Variants of a 66-residue minibinder against a Pseudomonadota peptidase M19

The target is peptidase M19 from Pseudomonadota; the sequence may be one domain of the protein: MHARKSFASRIGRREFIGGMAAAFFGGSALAEGPRKRGPYADGMSFLPEQPSYIRDSGINLFIADVSKGETDVDANGFKFYHRKFQLCDQSITEAAAHIRTSLPDVDLALSAGDIGKPGRVAAIFQFQGCEPIGTDLSRMQYFREKGLRILQLTHNESNLHATAYTAEQTGRGLSKLGTDGVREMNRIGLIPDVSHASEPTALETVSASTRPVILSHGACRALLNHPRAATDRMIRAVADSGGMFGVFMMSFWLTEDPVPAPVHYVAHIKHAVRVAGLDAVGVANDYPMEGLTANGLPFDNARDTRPNYGEWWDANRARGVPGFGPTPTHAVIPEFNNIHRLPLIHAALLKGGFKPREADKIMGENWTRFFKANLG
The binder is a small helical protein, and its starting sequence is: DYRDDILDIIKDMPKRELRYFVSQVFEYYEDDKELQDEILDLLKNSGYKEDYDYYKEVKKKLDERS

This is the structural model for those sequences.
Amino acid sequence: MHARKSFASRIGRREFIGGMAAAFFGGSALAEGPRKRGPYADGMSFLPEQPSYIRDSGINLFIADVSKGETDVDANGFKFYHRKFQLCDQSITEAAAHIRTSLPDVDLALSAGDIGKPGRVAAIFQFQGCEPIGTDLSRMQYFREKGLRILQLTHNESNLHATAYTAEQTGRGLSKLGTDGVREMNRIGLIPDVSHASEPTALETVSASTRPVILSHGACRALLNHPRAATDRMIRAVADSGGMFGVFMMSFWLTEDPVPAPVHYVAHIKHAVRVAGLDAVGVANDYPMEGLTANGLPFDNARDTRPNYGEWWDANRARGVPGFGPTPTHAVIPEFNNIHRLPLIHAALLKGGFKPREADKIMGENWTRFFKANLG
Amino acid sequence: DYRDDILDIIKDMPKRELRYFVSQVFEYYEDDKELQDEILDLLKNSGYKEDYDYYKEVKKKLDERS
Repeated sequence: MHARKSFASRIGRREFIGGMAAAFFGGSALAEGPRKRGPYADGMSFLPEQPSYIRDSGINLFIADVSKGETDVDANGFKFYHRKFQLCDQSITEAAAHIRTSLPDVDLALSAGDIGKPGRVAAIFQFQGCEPIGTDLSRMQYFREKGLRILQLTHNESNLHATAYTAEQTGRGLSKLGTDGVREMNRIGLIPDVSHASEPTALETVSASTRPVILSHGACRALLNHPRAATDRMIRAVADSGGMFGVFMMSFWLTEDPVPAPVHYVAHIKHAVRVAGLDAVGVANDYPMEGLTANGLPFDNARDTRPNYGEWWDANRARGVPGFGPTPTHAVIPEFNNIHRLPLIHAALLKGGFKPREADKIMGENWTRFFKANLG
Repeated sequence: DYRDDILDIIKDMPKRELRYFVSQVFEYYEDDKELQDEILDLLKNSGYKEDYDYYKEVKKKLDERS
């Protein structure tokens, strides 16, 4: 049995098709290289299939979701992505092997000493959900021994540990199992991640944790009112724990403006800095390093949003999930939808009024500092 | 033991999400017949067609295994 899906294609809607056109910049481009700035970090990414994406993206550190599931369908045709122990075990094993055999510039980061090494790129393994743990908390140590360092309480659906943003209206957060799970993460050195979580889950996770909690990829609910976006209270709690808040690229959760632009991303970064403080804010792409594609072409908001995200959105609205109002007309900020996204975000922060040192922190020094202090 | 806490959560869970949550419970508590029966009663009596259809699906599978 052969799995056809790549590590890079597992987010958003199991319909993403990876692809890349090679960019060529004259014979001396490699000798001059990209301008040296502080290390670029990405709070939610994926292992690329080929090493050129590491080089061309300018990335120095990234969180990689290496979980895996399968699609199940309910009686009404709604599709759920079920992460399973066996599939996650296979996936994390294959991910580590992929780094060793195919990504020569990448280290699997297991401890603080693996962060910031000259000429090296750190990949930090994460699962987007506690489903592979189930009721057996000893599985957390099992996966940690395989390289896992970050465990997200939920993805889009609630599980035995915690409620996701889709069940926020219940007012419930961590189960007793979920609380014990956070304590086990603290004991063995896994970092709790409250991306996708309900507000009660996020706040209860911070309250139960004796170590920093992250929100690796999200948006600011103060700027776009949707349960998937973090409230100021969630952002502040994560920052006060010593954690990080990463702002993602998903434009339908950044702005309702029909023409998404870099200023909409910068606005979320500015708001996050205002709420959490400069040192707690980072970038999280939540898209493949090369950008989203459809049918071998760069993702086009007018052509591609409805079949990939709009139908999923409408299905959630039809199920009565709170916050799923009018159908999105965009999923990407076109200027950022390419392999050179990180330098372009950097430039947008400077244009938006951040001082060079502040932009360097947001673009990667904050994530690097965080992992140097907290990994392993 | 997390059994009683799980039952309390199920009572509060939005009906649209019960299938996903309950599939986790059946996977990890496959030998707990009392818990399974209590969950089946909750699905049967939820008032949502989706939950009732799921109850019928699970009940059929359990009857076939016995």

The site on the target is a mixed surface. One side is a helix carrying K176, L177 and D180, with R172 and S175 just before it. Next come T166, A167, Q169 and T170, and a loop running from R319 to P322. The other side has the loop around S158, N159 and L160, the strand residues F80 and H82, and a patch formed by E131, G134 and T135. In the starting model, helix 1 of the binder lies along the K176 helix and helix 2 crosses the rest. Structures and binding effects alike are computed, the effects being judged from how a structure prediction model rated each interface, and nothing here has been measured.

The opening variant joined D5E + Y28W. Binder D5, on helix 1, hydrogen-bonded to the backbone of target K176. Y28, near the end of helix 2, hydrogen-bonded to the backbone of E131 and lay against G134, T135 and L160. The pair is worth a look, because it is predicted to impair binding badly. The model could not place either new side chain with confidence, so the contacts offer no explanation, and the two edits cannot be separated here. The starting design remained the current lead.

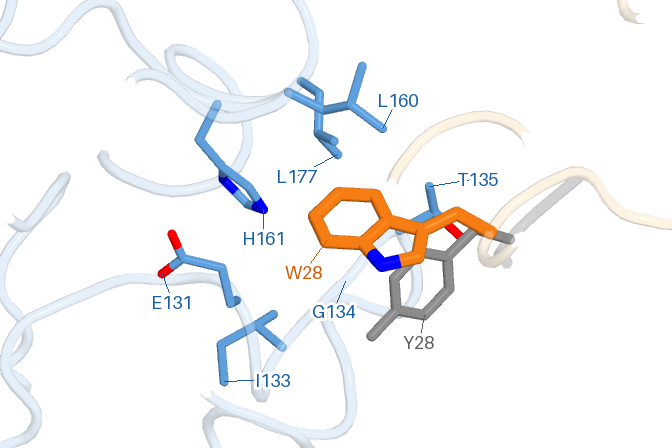
Close-up of Y28W, with the old side chain in gray, the new one in orange and the target's residues in blue, among them E131, G134, T135 and L160. Here and below, any dashes link polar atoms that lie close in one sampled model; the text counts only contacts that most of the models share.

Next came M13L + R16Y. M13, in the loop between helices 1 and 2, made only marginal contact with S158 and A167. R16, at the start of helix 2, hydrogen-bonded to the backbone of T166, lay against R319, G320 and V321, and made a hydrogen bond to R319 through its own backbone. In the M13L + R16Y variant, recognition of the target was predicted to be better, and it became the current lead. Y16 kept those contacts and added T166, P322 and a hydrogen bond to Q169, while L13 still did little. A likely reason is that an aromatic ring suits this loop better than a positive charge beside R319.

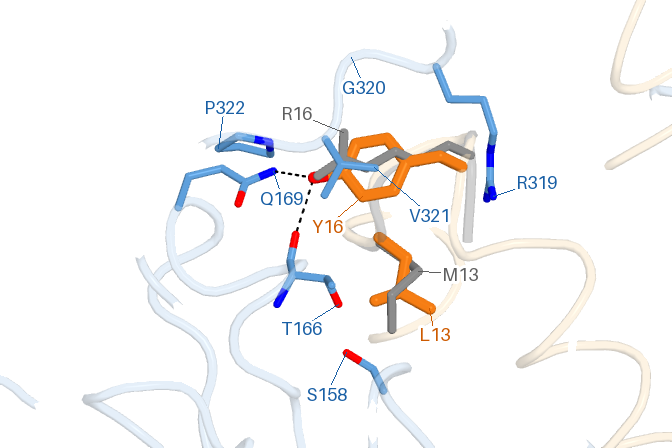
Close-up of R16Y and M13L, with target residues including T166, Q169, R319 and P322.

D12E + Y28M followed. D12, on helix 1, formed a salt bridge with R172, and Y28 still held the E131 backbone and lay against G134 and L160. On this prediction, D12E + Y28M would make binding stronger, and the pair was carried forward. E12 kept the salt bridge. M28 gave up the hydrogen bond but covered G134, T135 and L160. Perhaps a flexible, nonpolar side chain fits this patch well, though the gain belongs to the pair.

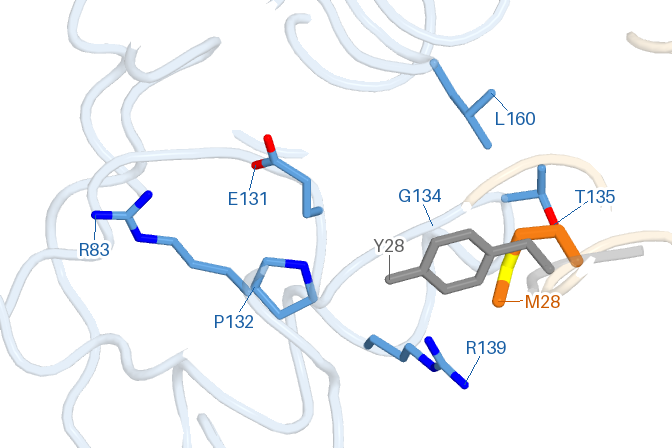
Close-up of Y28M, with target residues including E131, G134, T135 and L160.

The D1Y + E50T variant altered the binder's first residue, which made only slight contact with K176, and a helix 4 residue, E50, which sat against D74 with like charges close together. This variant is worth a look, because it is predicted to impair binding, and the lead did not change. Y1 did gain packing and a hydrogen bond at K176, and T50 had no lasting contact. But the binder shifted, and D5 lost the salt bridge to R172 that it had formed in the lead. That loss of a charge pair may have outweighed the gain at K176.

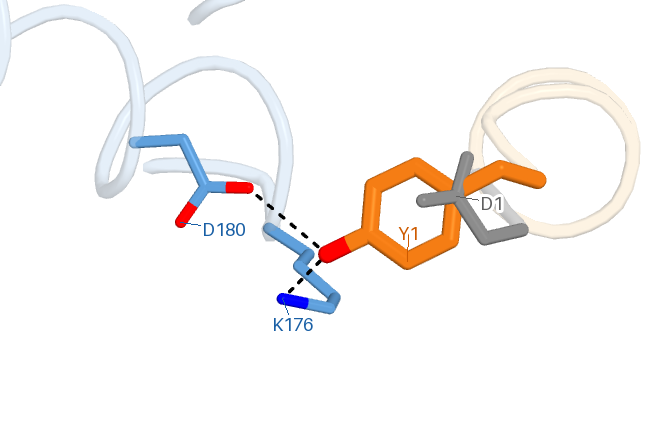
Close-up of D1Y, with target residues K176 and D180.

Y2W + Y29W enlarged two aromatic residues. Y2, on helix 1, lay against K176 and L177 and hydrogen-bonded to D180; Y29, just after helix 2, touched T135. In the Y2W + Y29W variant, recognition of the target was predicted to be poorer, so neither edit was kept. W2 retained the D180 hydrogen bond and reached T135 and L137 as well, and W29 added L160. More contact did not help, possibly because the bulkier rings disturbed their surroundings: R19 of the binder lost its packing on D74.

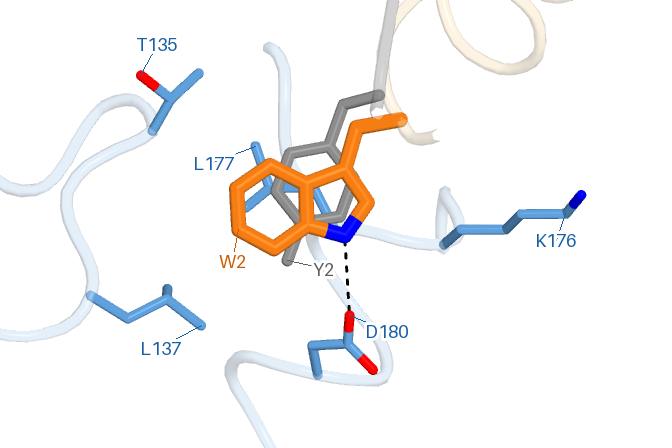
Close-up of Y2W, with target residues T135, L137, K176, L177 and D180.

D5E was then tried alone. In the lead, D5 paired with R172, hydrogen-bonded to the K176 backbone and packed on K176. On this prediction, D5E would make binding no different, and the lead kept its aspartate. E5 preserved the salt bridge and the backbone hydrogen bond, trading its packing on K176 for S175. The likely reason is that both side chains carry the same negative charge.

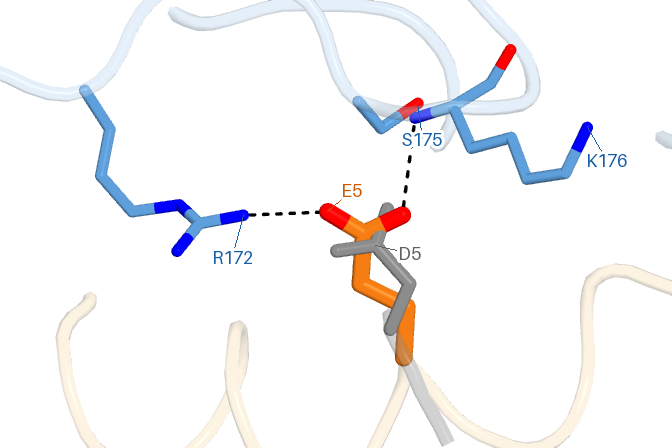
Close-up of D5E, with target residues R172, S175 and K176.

Y16R + E50D put arginine back at position 16, where Y16 held T166, Q169 and the R319–P322 loop, and shortened E50, still close to D74. The variant is worth a look, because it is predicted to impair binding severely, and it was dropped. R16 kept both side-chain hydrogen bonds and most of the loop packing but lost its backbone hydrogen bond to R319, while D50 had no steady contact. The pose shifted and D5 lost R172. A positive charge beside R319 is a plausible cause, but E50D was present too.

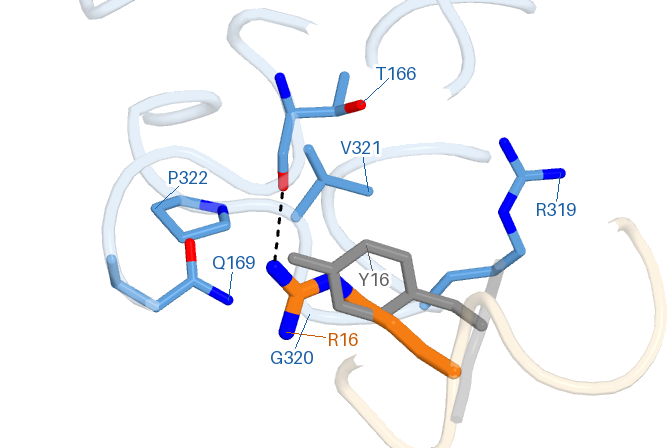
Close-up of Y16R, with target residues T166, Q169, R319, G320, V321 and P322.

E12R + E17K reversed two charges. E12 paired with R172; E17, on helix 2, hydrogen-bonded to S158 and T166. In the E12R + E17K variant, recognition of the target was predicted to be much poorer, and the lead stood. Neither new side chain could be placed reliably. Arginine at 12 would probably face R172 with like charge, but the pair leaves the blame unassigned.

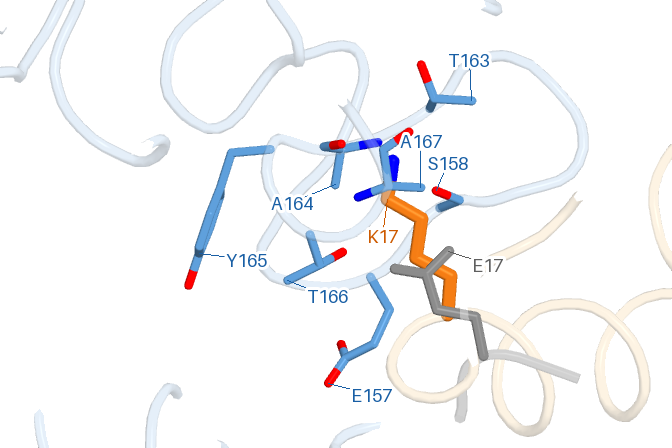
Close-up of E17K, the variant laid onto the earlier design's pose, with target residues including E157, S158, T166 and A167.

Y16F + E50K kept the ring at 16 without its hydroxyl, and swapped the negative E50, near D74, for a positive residue. On this prediction, Y16F + E50K would make binding weaker, and the lead was unchanged. F16 still covered T166 and the R319–P322 loop but lost the hydrogen bonds to Q169 and the T166 backbone, as expected without a hydroxyl. K50 found no steady partner, the pose shifted, and D5 again lost R172. The missing polar contacts may matter, with E50K a possible contributor.

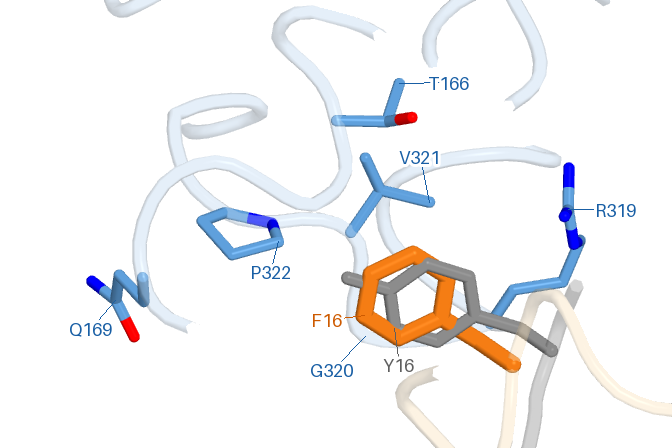
Close-up of Y16F, with target residues T166, Q169, R319, G320, V321 and P322.

Y16R came back by itself, replacing the same tyrosine and its contacts with T166, Q169 and the R319–P322 loop. It is worth a look, because alone it is predicted to impair binding severely, and the lead kept Y16. R16 held on to Q169 and the T166 backbone, yet its backbone hydrogen bond to R319 was gone, the binder shifted and D5 lost its salt bridge. This isolates the arginine as harmful in this design, probably through like charge near R319.

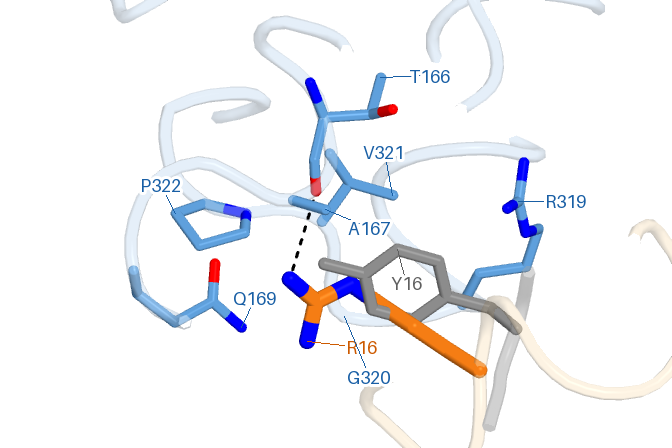
Close-up of Y16R on its own, with target residues including T166, Q169, R319 and P322.

E27G + E50I removed two acidic residues: E27, on helix 2, which lay near K84, and E50 beside D74. In the E27G + E50I variant, recognition of the target was predicted to be poorer, and it was set aside. G27 and I50 made only marginal contacts. The pose moved, costing the D5 salt bridge and the backbone hydrogen bond from Y16 to R319. Glycine's flexibility may have loosened helix 2, but the edits were not separated.

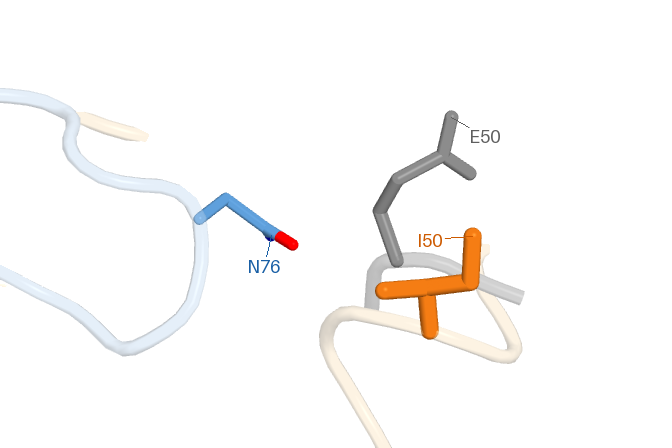
Close-up of E50I, the old binder laid onto the new pose, with target residue N76.

Q24N + M28W changed two neighbors on helix 2. Q24 packed on N159 and L160, and M28 covered G134, T135 and L160. On this prediction, Q24N + M28W would make binding much weaker, and M28 stayed. N24 lost both its contacts, probably because it is shorter. W28 reached I133 and R139 but left T135, and salt bridges from D5 to R172 and from R19 to D72 disappeared.

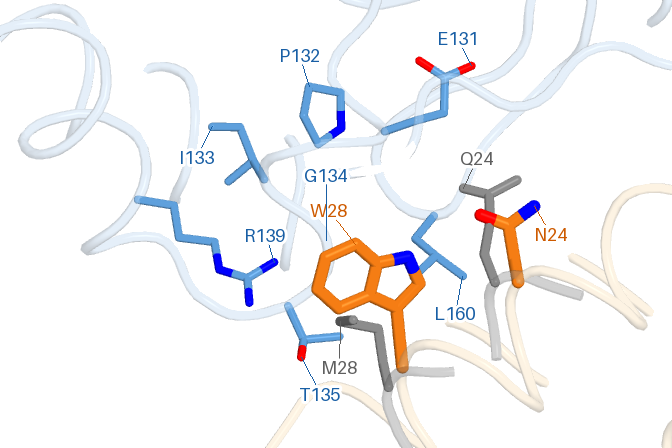
Close-up of M28W and Q24N, with target residues including E131, I133, G134, R139 and L160.

Y54L lies on helix 4, where Y54 had no steady contact with the target. The edit is worth a look, because it is predicted to improve binding, and it joined the lead. L54 does not touch the target either, so the contacts do not explain the gain; an effect within the binder is possible but not shown.

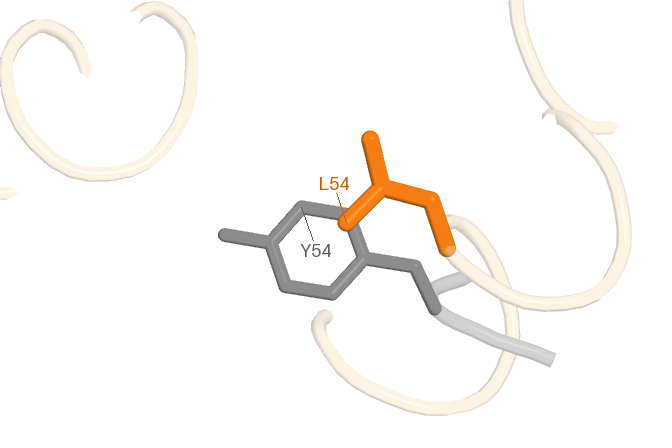
Close-up of Y54L, the old binder laid onto the new pose, with no target residue close enough to be drawn.

P14L + F21Q replaced P14, in the loop before helix 2, which packed on A167 and T170, and F21, on helix 2, which packed on N159 and L160. In the P14L + F21Q variant, recognition of the target was predicted to be far poorer, so the lead held. The binder settled in a different place, with L14 near the target's R14 and Q21 against H340 and L344. Losing a nonpolar ring at 21 may have weakened its hold on the original site, though P14L could share the blame.

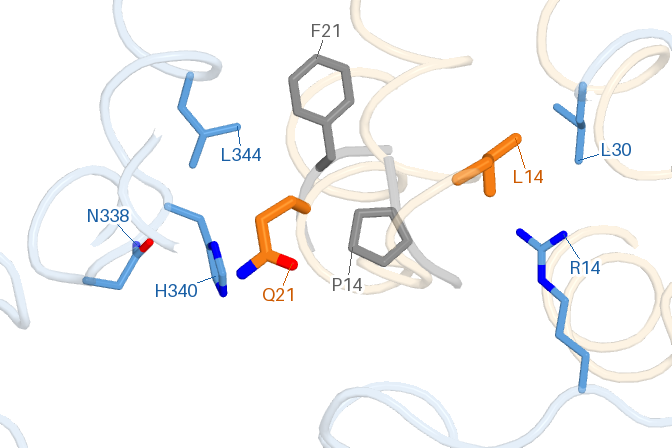
Close-up of F21Q and P14L, the old binder laid onto the new pose, with target residues R14, L30, N338, H340 and L344.

The overall best is therefore the design with D12E, M13L, R16Y, Y28M and Y54L, predicted to bind far better than the start: DYRDDILDIIKELPKYELRYFVSQVFEMYEDDKELQDEILDLLKNSGYKEDYDLYKEVKKKLDERS

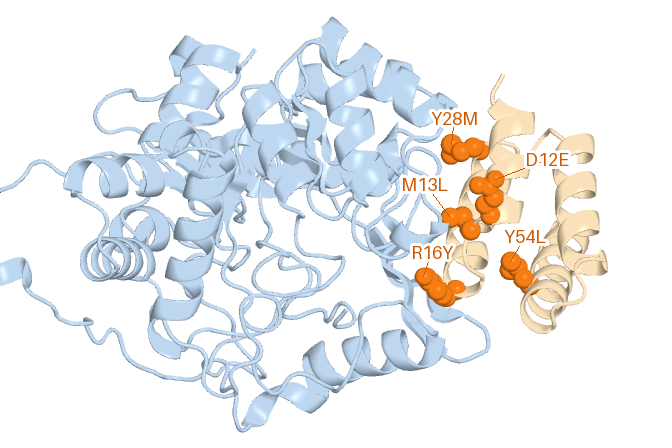
The whole final complex, with the target in pale blue, the binder in pale orange and the side chains that differ from the start as orange spheres.

What the predictions favor is a binder that meets this target with a few well-matched side chains. Position 16 is the clearest: tyrosine, with both a ring and a hydroxyl, suits T166, Q169 and the R319–P322 loop, and arginine should be avoided. Phenylalanine also looked weaker, though only alongside E50K. Position 5 needs a negative charge for R172, and aspartate or glutamate serves. A negative charge at 12 fits the same arginine, and E17 suits S158 and T166; reversing both together was predicted to be very costly. At 28, methionine looks suited to G134, T135 and L160, while tryptophan fared badly both times, always with a companion edit. Tyrosine at 2 and 29, glutamine at 24, and P14 and F21 are best left alone until tested singly. Every replacement tried at E50 came in a weaker variant, but never by itself, so its role remains open. Finally, Y54L is a reminder that a helpful edit need not touch the target.